Designing a minibinder against a DUF4160 protein

The surface covered by this binder was a short strand, a loop and one face of the following helix on a DUF4160 domain-containing protein from Gemmatimonadaceae. It offered small hydrophobic side chains and exposed backbone, with polar and charged groups around them.

Target sequence: MPTVLRSGGFRFIIRMPPREHQPPHIHVLTAGAEAVIELDPVFVRSAFRMSTGDVVRAVRLVEAHRDALMIAWRRYHG

Starting binder, 83 residues in three helices: NRAVRRLRKLVEKALRAFRRFIRARRRRGGGPPSEEEQQLLIRLLNLLRALEQLPPVSDEALARRMRRLTRGMRRYLERVARA

Modelled complex:
């Protein structure tokens, strides 16, 4: 599970897909909390044990780095 | 006008999610967010994003009013994020 970005106290991780095709997305991890955010378009799929502030900050960072995260996604799933 | 109806509907949904989010936060007091609060936050963030992606409507007075409402919700979330 490669970390493709570290920013704002988060690790941004791309996981290998399961059996089914999934839209581009990123896992955002911090201190036992996780959010799954789709990239095209940016959309919060889920969040687990993540504070309100951290979810808001995670979404902002995904938006700010969307193009780079999409390139990384393609590298691992293309 | 279909664009106007979609704009109104999304703003109404966002306002409903926002009010419920605020109530859930107040009931919690302290500690980590409840599952309900987190789901309301996710719904709200996604609705605000969808509103940003809508094409402009020709009714400028309506558009300005809707932008004020969404800006207010966004400013609240930004304040919470800084805390």
């Amino acid at each position: 599970m490669p970390t493709v970005l570290r920013s704002g106290g988060f690790r941004f991780i791309i996981r290998m897909p399961p059996r089914e095709h999934q839209p581009p997305h990123i896992h955002v991890l911090t201190a036992g909390a996780e959010a799954v955010i789709e990239l095209d378009p940016v959309f919060v799929r889920s969040a687990f044990r993540m504070s309100t502030g951290d979810v808001v900050r995670a979404v902002r960072l995904v938006e700010a780095h969307r193009d780079a995260l999409m390139i990384a996604w393609r590298r691992y799933h293309g | 006008n279909r664009a106007v109806r979609r704009l109104r509907k999304l703003v109404e949904k966002a306002l409903r999610a926002f009010r419920r989010f605020i109530r859930a936060r107040r009931r919690r007091g302290g500690g980590p967010p409840s599952e309900e609060e987190q789901q309301l936050l996710i719904r709200l963030l996604n609705l605000l994003r969808a509103l940003e992606q809508l094409p402009p409507v020709s009714d400028e007075a309506l558009a300005r009013r809707m932008r004020r409402l969404t800006r207010g919700m966004r400013r609240y979330l930004e304040r919470v994020a800084r805390a």

On the target, F43, V44 and A47 lay in strand, M50 and S51 in the loop, and T52, V55, V56 and R60 along the helix. Every structure and outcome here came from computation, and none was tested in the lab. Each candidate was an edit to the binder, built on and compared with the current lead, the best design up to that point.

1. L41A shortened a leucine in the binder's second helix that rested against target T52 and V55. The complex was predicted to form less readily, so the starting design remained the current lead. Alanine only grazed T52, and binder F21 and V80 also lost hold of that residue. The leucine's bulk probably helped seat the binder on the target helix.

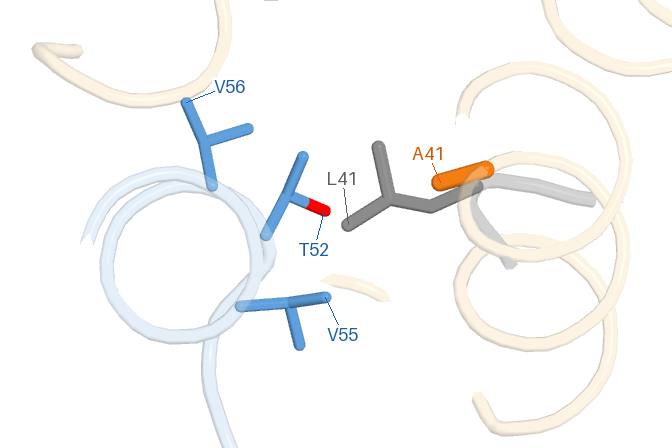
The L41A edit beside target T52, V55 and V56, with the old side chain in gray, the new one in orange and target residues in blue. Throughout, dashed lines are the polar contacts of just the one model drawn; the description keeps to bonds found in a majority of the models.

2. Q38N trimmed a second-helix glutamine that lay against target A47 and hydrogen-bonded to the backbone of M50. The predicted outcome was a loss of affinity, and the edit was dropped. Asparagine kept only a faint contact with M50. One carbon shorter, it apparently could not bring its amide within bonding reach.

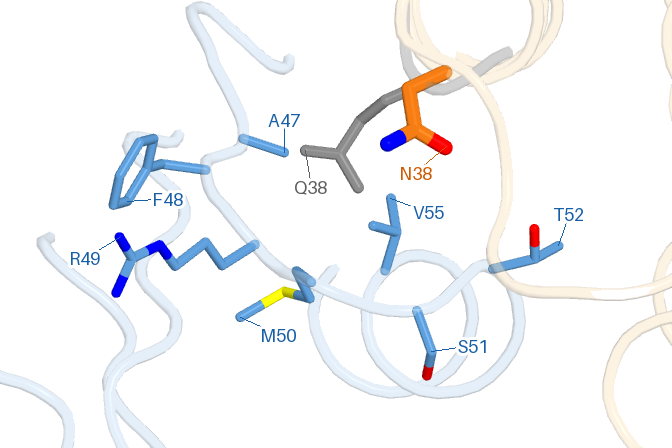
Q38N with the target stretch from A47 to T52, and V55.

3. L45N replaced a second-helix leucine that brushed target V55, V56 and V59. The modelled change in binding was a large decrease, and the current lead stood. No reliable pose emerged. Three valines offer an amide no side-chain partner, which suggested that even a light contact here needed to be hydrophobic.

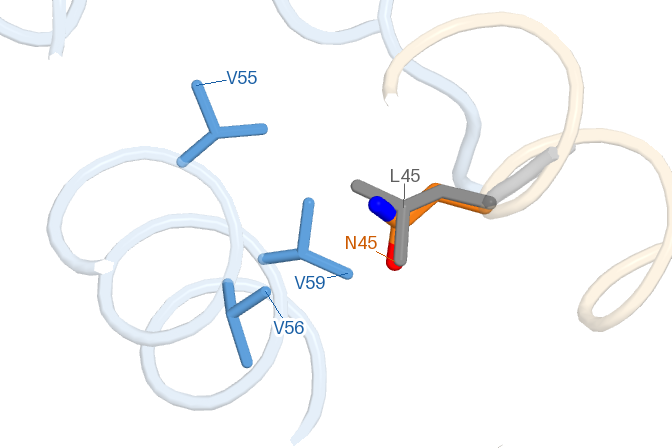
L45N facing target V55, V56 and V59.

4. N46Y changed a second-helix asparagine that sat against target F43 and V44 and hydrogen-bonded to the V44 backbone. The prediction was that it greatly weakened binding, and it was discarded. The binder could not be placed with confidence. Tyrosine probably could not reproduce the compact amide's fit against the strand.

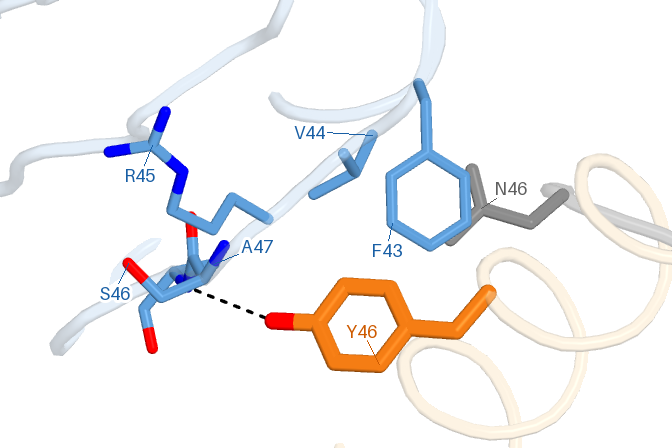
N46Y alongside the target residues from F43 to A47.

5. R49S removed a second-helix arginine that leaned on target V42 and E63 and formed a salt bridge with the latter. The complex was expected to form more readily, and this candidate became the current lead. Serine hydrogen-bonded to E63 while binder R74 took over the salt bridge, although binder Q38 and P33 lost contacts. With so much rearranged, no single interaction explained the gain.

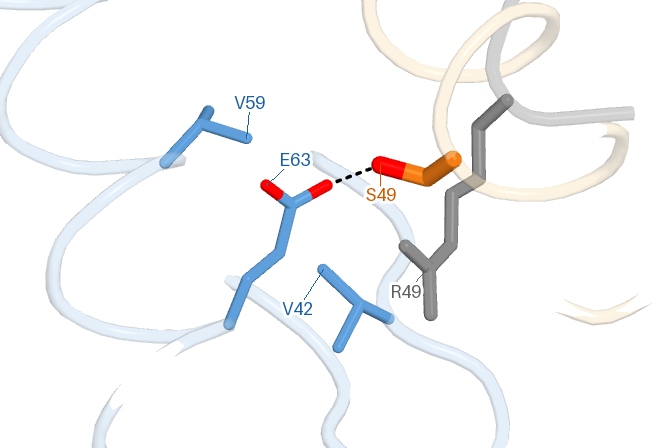
R49S near target V42, V59 and E63.

6. L45A cut back the leucine that, in the current lead, nestled against target V55 and V56. Predicted affinity fell, so the leucine stayed. Alanine just reached V59, and binder A81 came away from V56. Binder Q38 regained its bond to the M50 backbone, but that apparently did not make up for leaving the valines less covered.

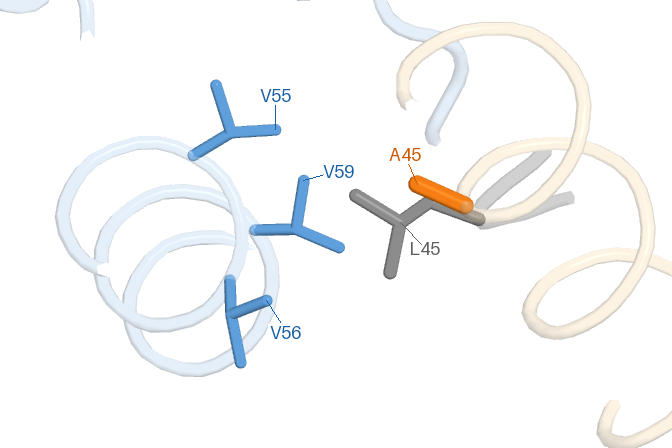
L45A opposite target V55, V56 and V59.

7. L45K put lysine in place of the same leucine over target V55 and V56. The computed change in binding was a steep drop, and the edit was set aside. There was no trustworthy pose to inspect. As with asparagine, burying a polar group against valines probably cost more than the empty space left by alanine.

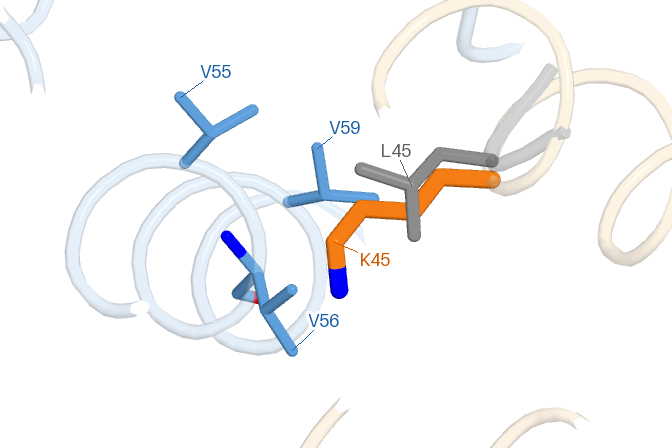
L45K laid onto the earlier design's pose, with target V55, V56 and V59.

8. Q38T replaced the glutamine, which by now only skimmed target A47, M50 and V55. The prediction was that it strengthened binding, and it joined R49S in the current lead. Threonine itself hardly touched A47. Elsewhere, binder E37 gained a hydrogen bond to target T52, P33 returned to S51 and I42 met S46, while binder S49 let go of E63. The benefit may have been indirect, since unlike Q38N this edit was made when the glutamine had no backbone bond to lose.

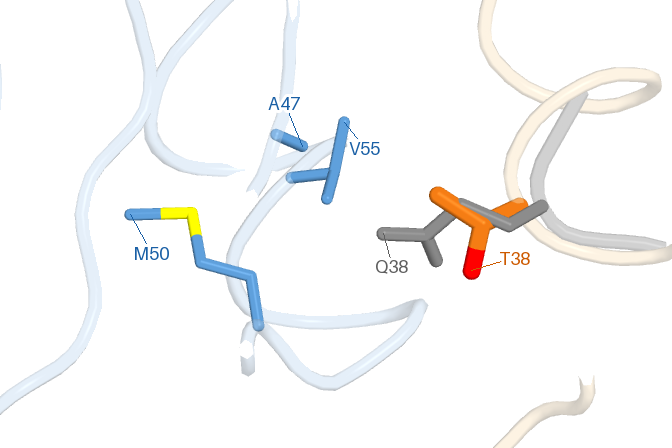
Q38T near target A47, M50 and V55.

9. V80N swapped out a third-helix valine that pressed on target T52. The complex was predicted to assemble less readily, and the valine was kept. Asparagine found no lasting contact, and binder L41 slipped off V56. A nonpolar side chain probably suited the methyl group of T52 better than an amide did.

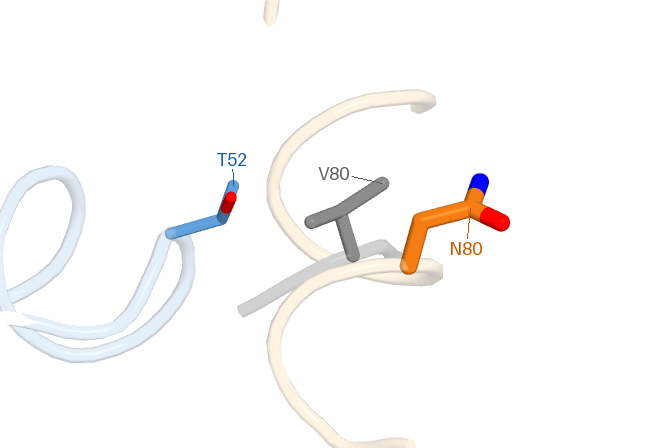
V80N next to target T52.

10. R74F replaced a third-helix arginine that now sat near another positive charge, target R60. The predicted result was lower affinity, leaving the current lead unchanged. Phenylalanine lay against R60, binder E52 formed a salt bridge with it, and L45 settled on V55 and V56. However, binder F21 and E37 lost target T52, and L41 lost V56. Those losses seemed to outweigh any relief of charge repulsion.

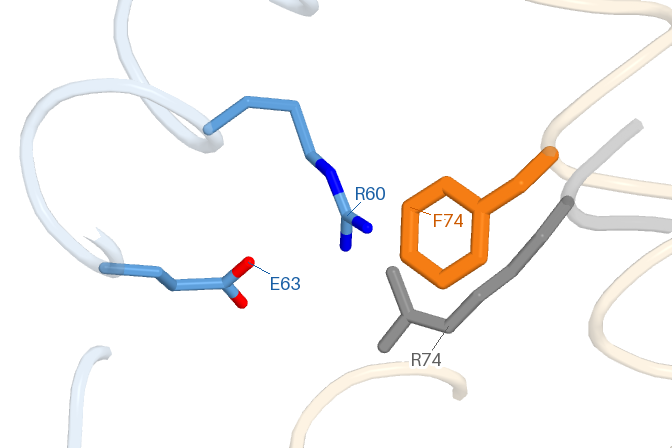
R74F with target R60 and E63.

11. L51I altered a second-helix leucine that had no stable contact with the target. The modelled change in binding was essentially none, and the edit was not adopted. Isoleucine stayed off the target too, as might be expected for a conservative swap away from the interface.

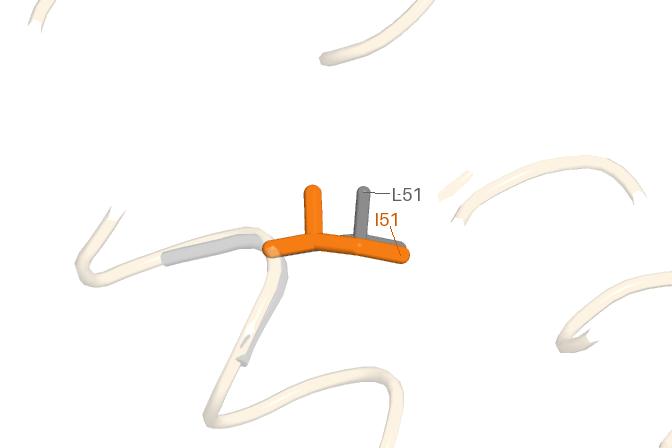
L51I, with no target residue close enough to be drawn.

12. E78F exchanged a third-helix glutamate that formed a salt bridge with target R60. It was predicted to weaken binding sharply and was not kept. The ring rested on R60, and binder A81 picked up G53. Aromatic rings can stack on arginine, but here that seemed a poor substitute for an opposite charge.

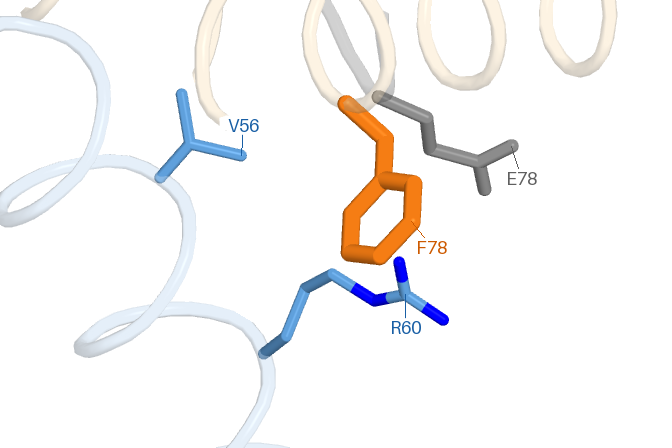
E78F beside target V56 and R60.

13. S49R restored the original arginine in place of a serine that now hydrogen-bonded to the backbone of target V42. The complex was expected to form about as readily, so the serine remained. Arginine recovered its contact with V42 and its salt bridge to E63, but binder L41 and L77 both left V56. These changes may have cancelled out, and serine's earlier advantage appeared to depend on the surrounding sequence.

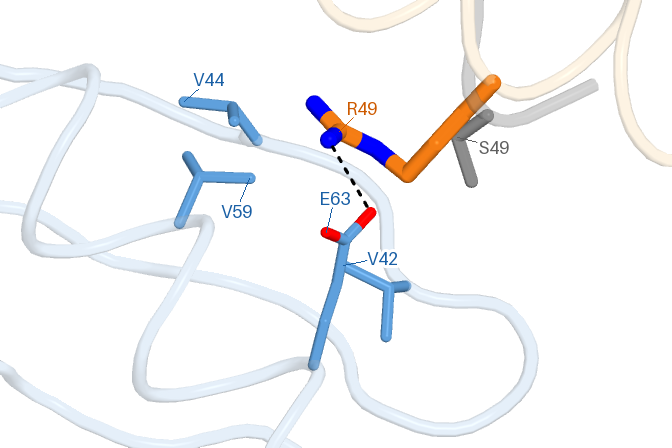
S49R among target V42, V44, V59 and E63.

14. N46I substituted isoleucine for the asparagine lying on target F43 and V44 and bonded to the V44 backbone. The predicted outcome was a large loss of affinity, and the current lead held. No dependable pose was found. Although both target side chains are hydrophobic, the backbone probably needed a polar partner, which isoleucine's side chain could not supply.

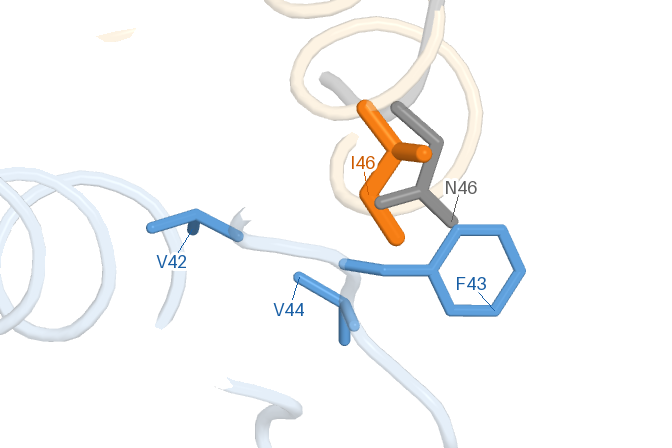
N46I laid onto the earlier design's pose, with target V42, F43 and V44.

15. F21S removed a first-helix phenylalanine that touched target T52. Computed binding showed little change, and the edit was not carried forward. Serine made no persistent contact, and binder L77 lost V56. The ring's contact with T52 therefore seemed dispensable.

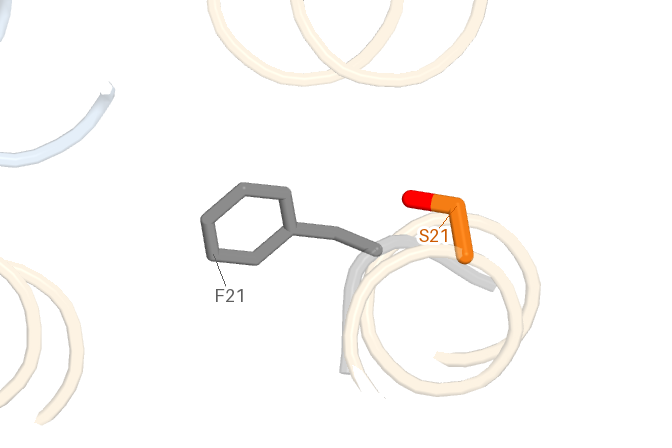
F21S with the old binder laid onto the new pose and no target residue near enough to be drawn.

16. P33S changed a proline in the loop between the binder's first two helices, where it rested on target S51. The prediction was that it tightened binding, and the candidate became the current lead. Serine lay against target T52 and hydrogen-bonded to both its backbone and its side chain. Binder E37 also closed in on T52, while I42 left S46. The gain probably came from polar bonds at the start of the target helix that proline, with no donor group, had not made.

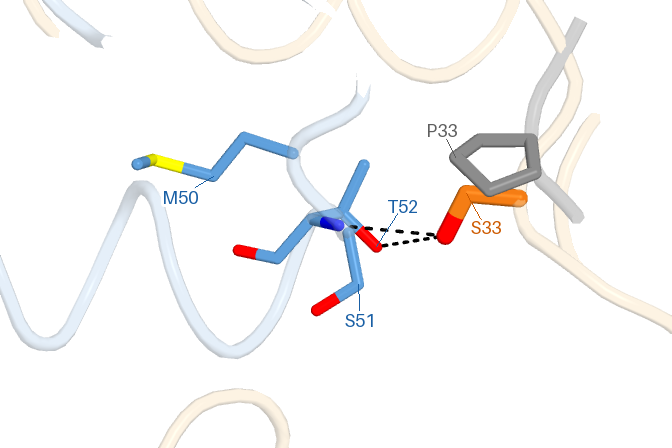
P33S beside target M50, S51 and T52.

17. N46D put an acid in place of the amide that met target F43 and V44 and bonded to the V44 backbone. The modelled change in binding was a severe decrease, so asparagine stayed. The prediction gave no convincing pose. Aspartate has nearly the same shape but is charged and lacks a side-chain donor. Together with tyrosine and isoleucine, it pointed to a need for a compact, neutral hydrogen-bond donor.

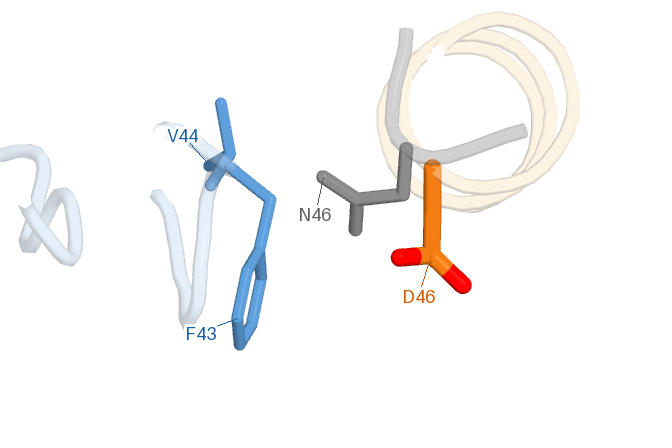
N46D against target F43 and V44.

The best design overall was candidate 16, carrying P33S/Q38T/R49S. It was predicted to bind far better than the starting design, and its interface was modelled with confidence.

Final sequence: NRAVRRLRKLVEKALRAFRRFIRARRRRGGGPSSEEETQLLIRLLNLLSALEQLPPVSDEALARRMRRLTRGMRRYLERVARA

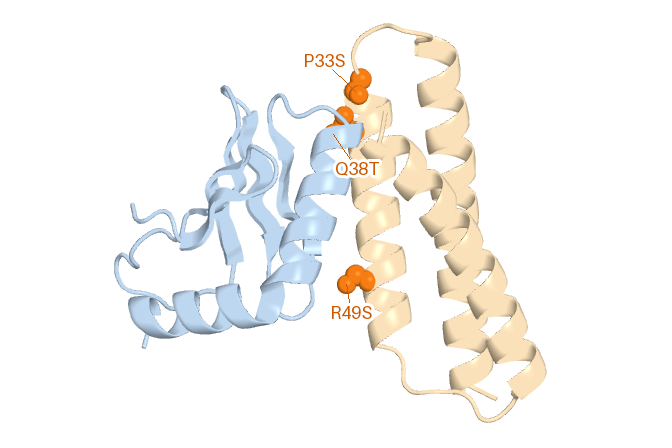
The whole final complex, with the target in pale blue, the binder in pale orange and side chains that differ from the start as orange spheres.

For this target, the predictions favored asparagine at binder position 46, bonded to the backbone of target V44, and leucines at 41 and 45 over the hydrophobic patch around target V55 and V56. Target T52 suited mixed company: hydrogen bonds from binder S33, E37 and R25, and nonpolar contact from L41. Valine was preferred to asparagine at binder 80, and glutamate to phenylalanine at 78, opposite target R60. Threonine suited position 38, while 49 ultimately accepted serine or arginine, and 21 and 51 tolerated the swaps tried.

The predictions argued against shrinking either leucine, placing a polar or charged group at 45, replacing asparagine 46 even with aspartate, or trading the charges at binder 74 and 78 for phenylalanine.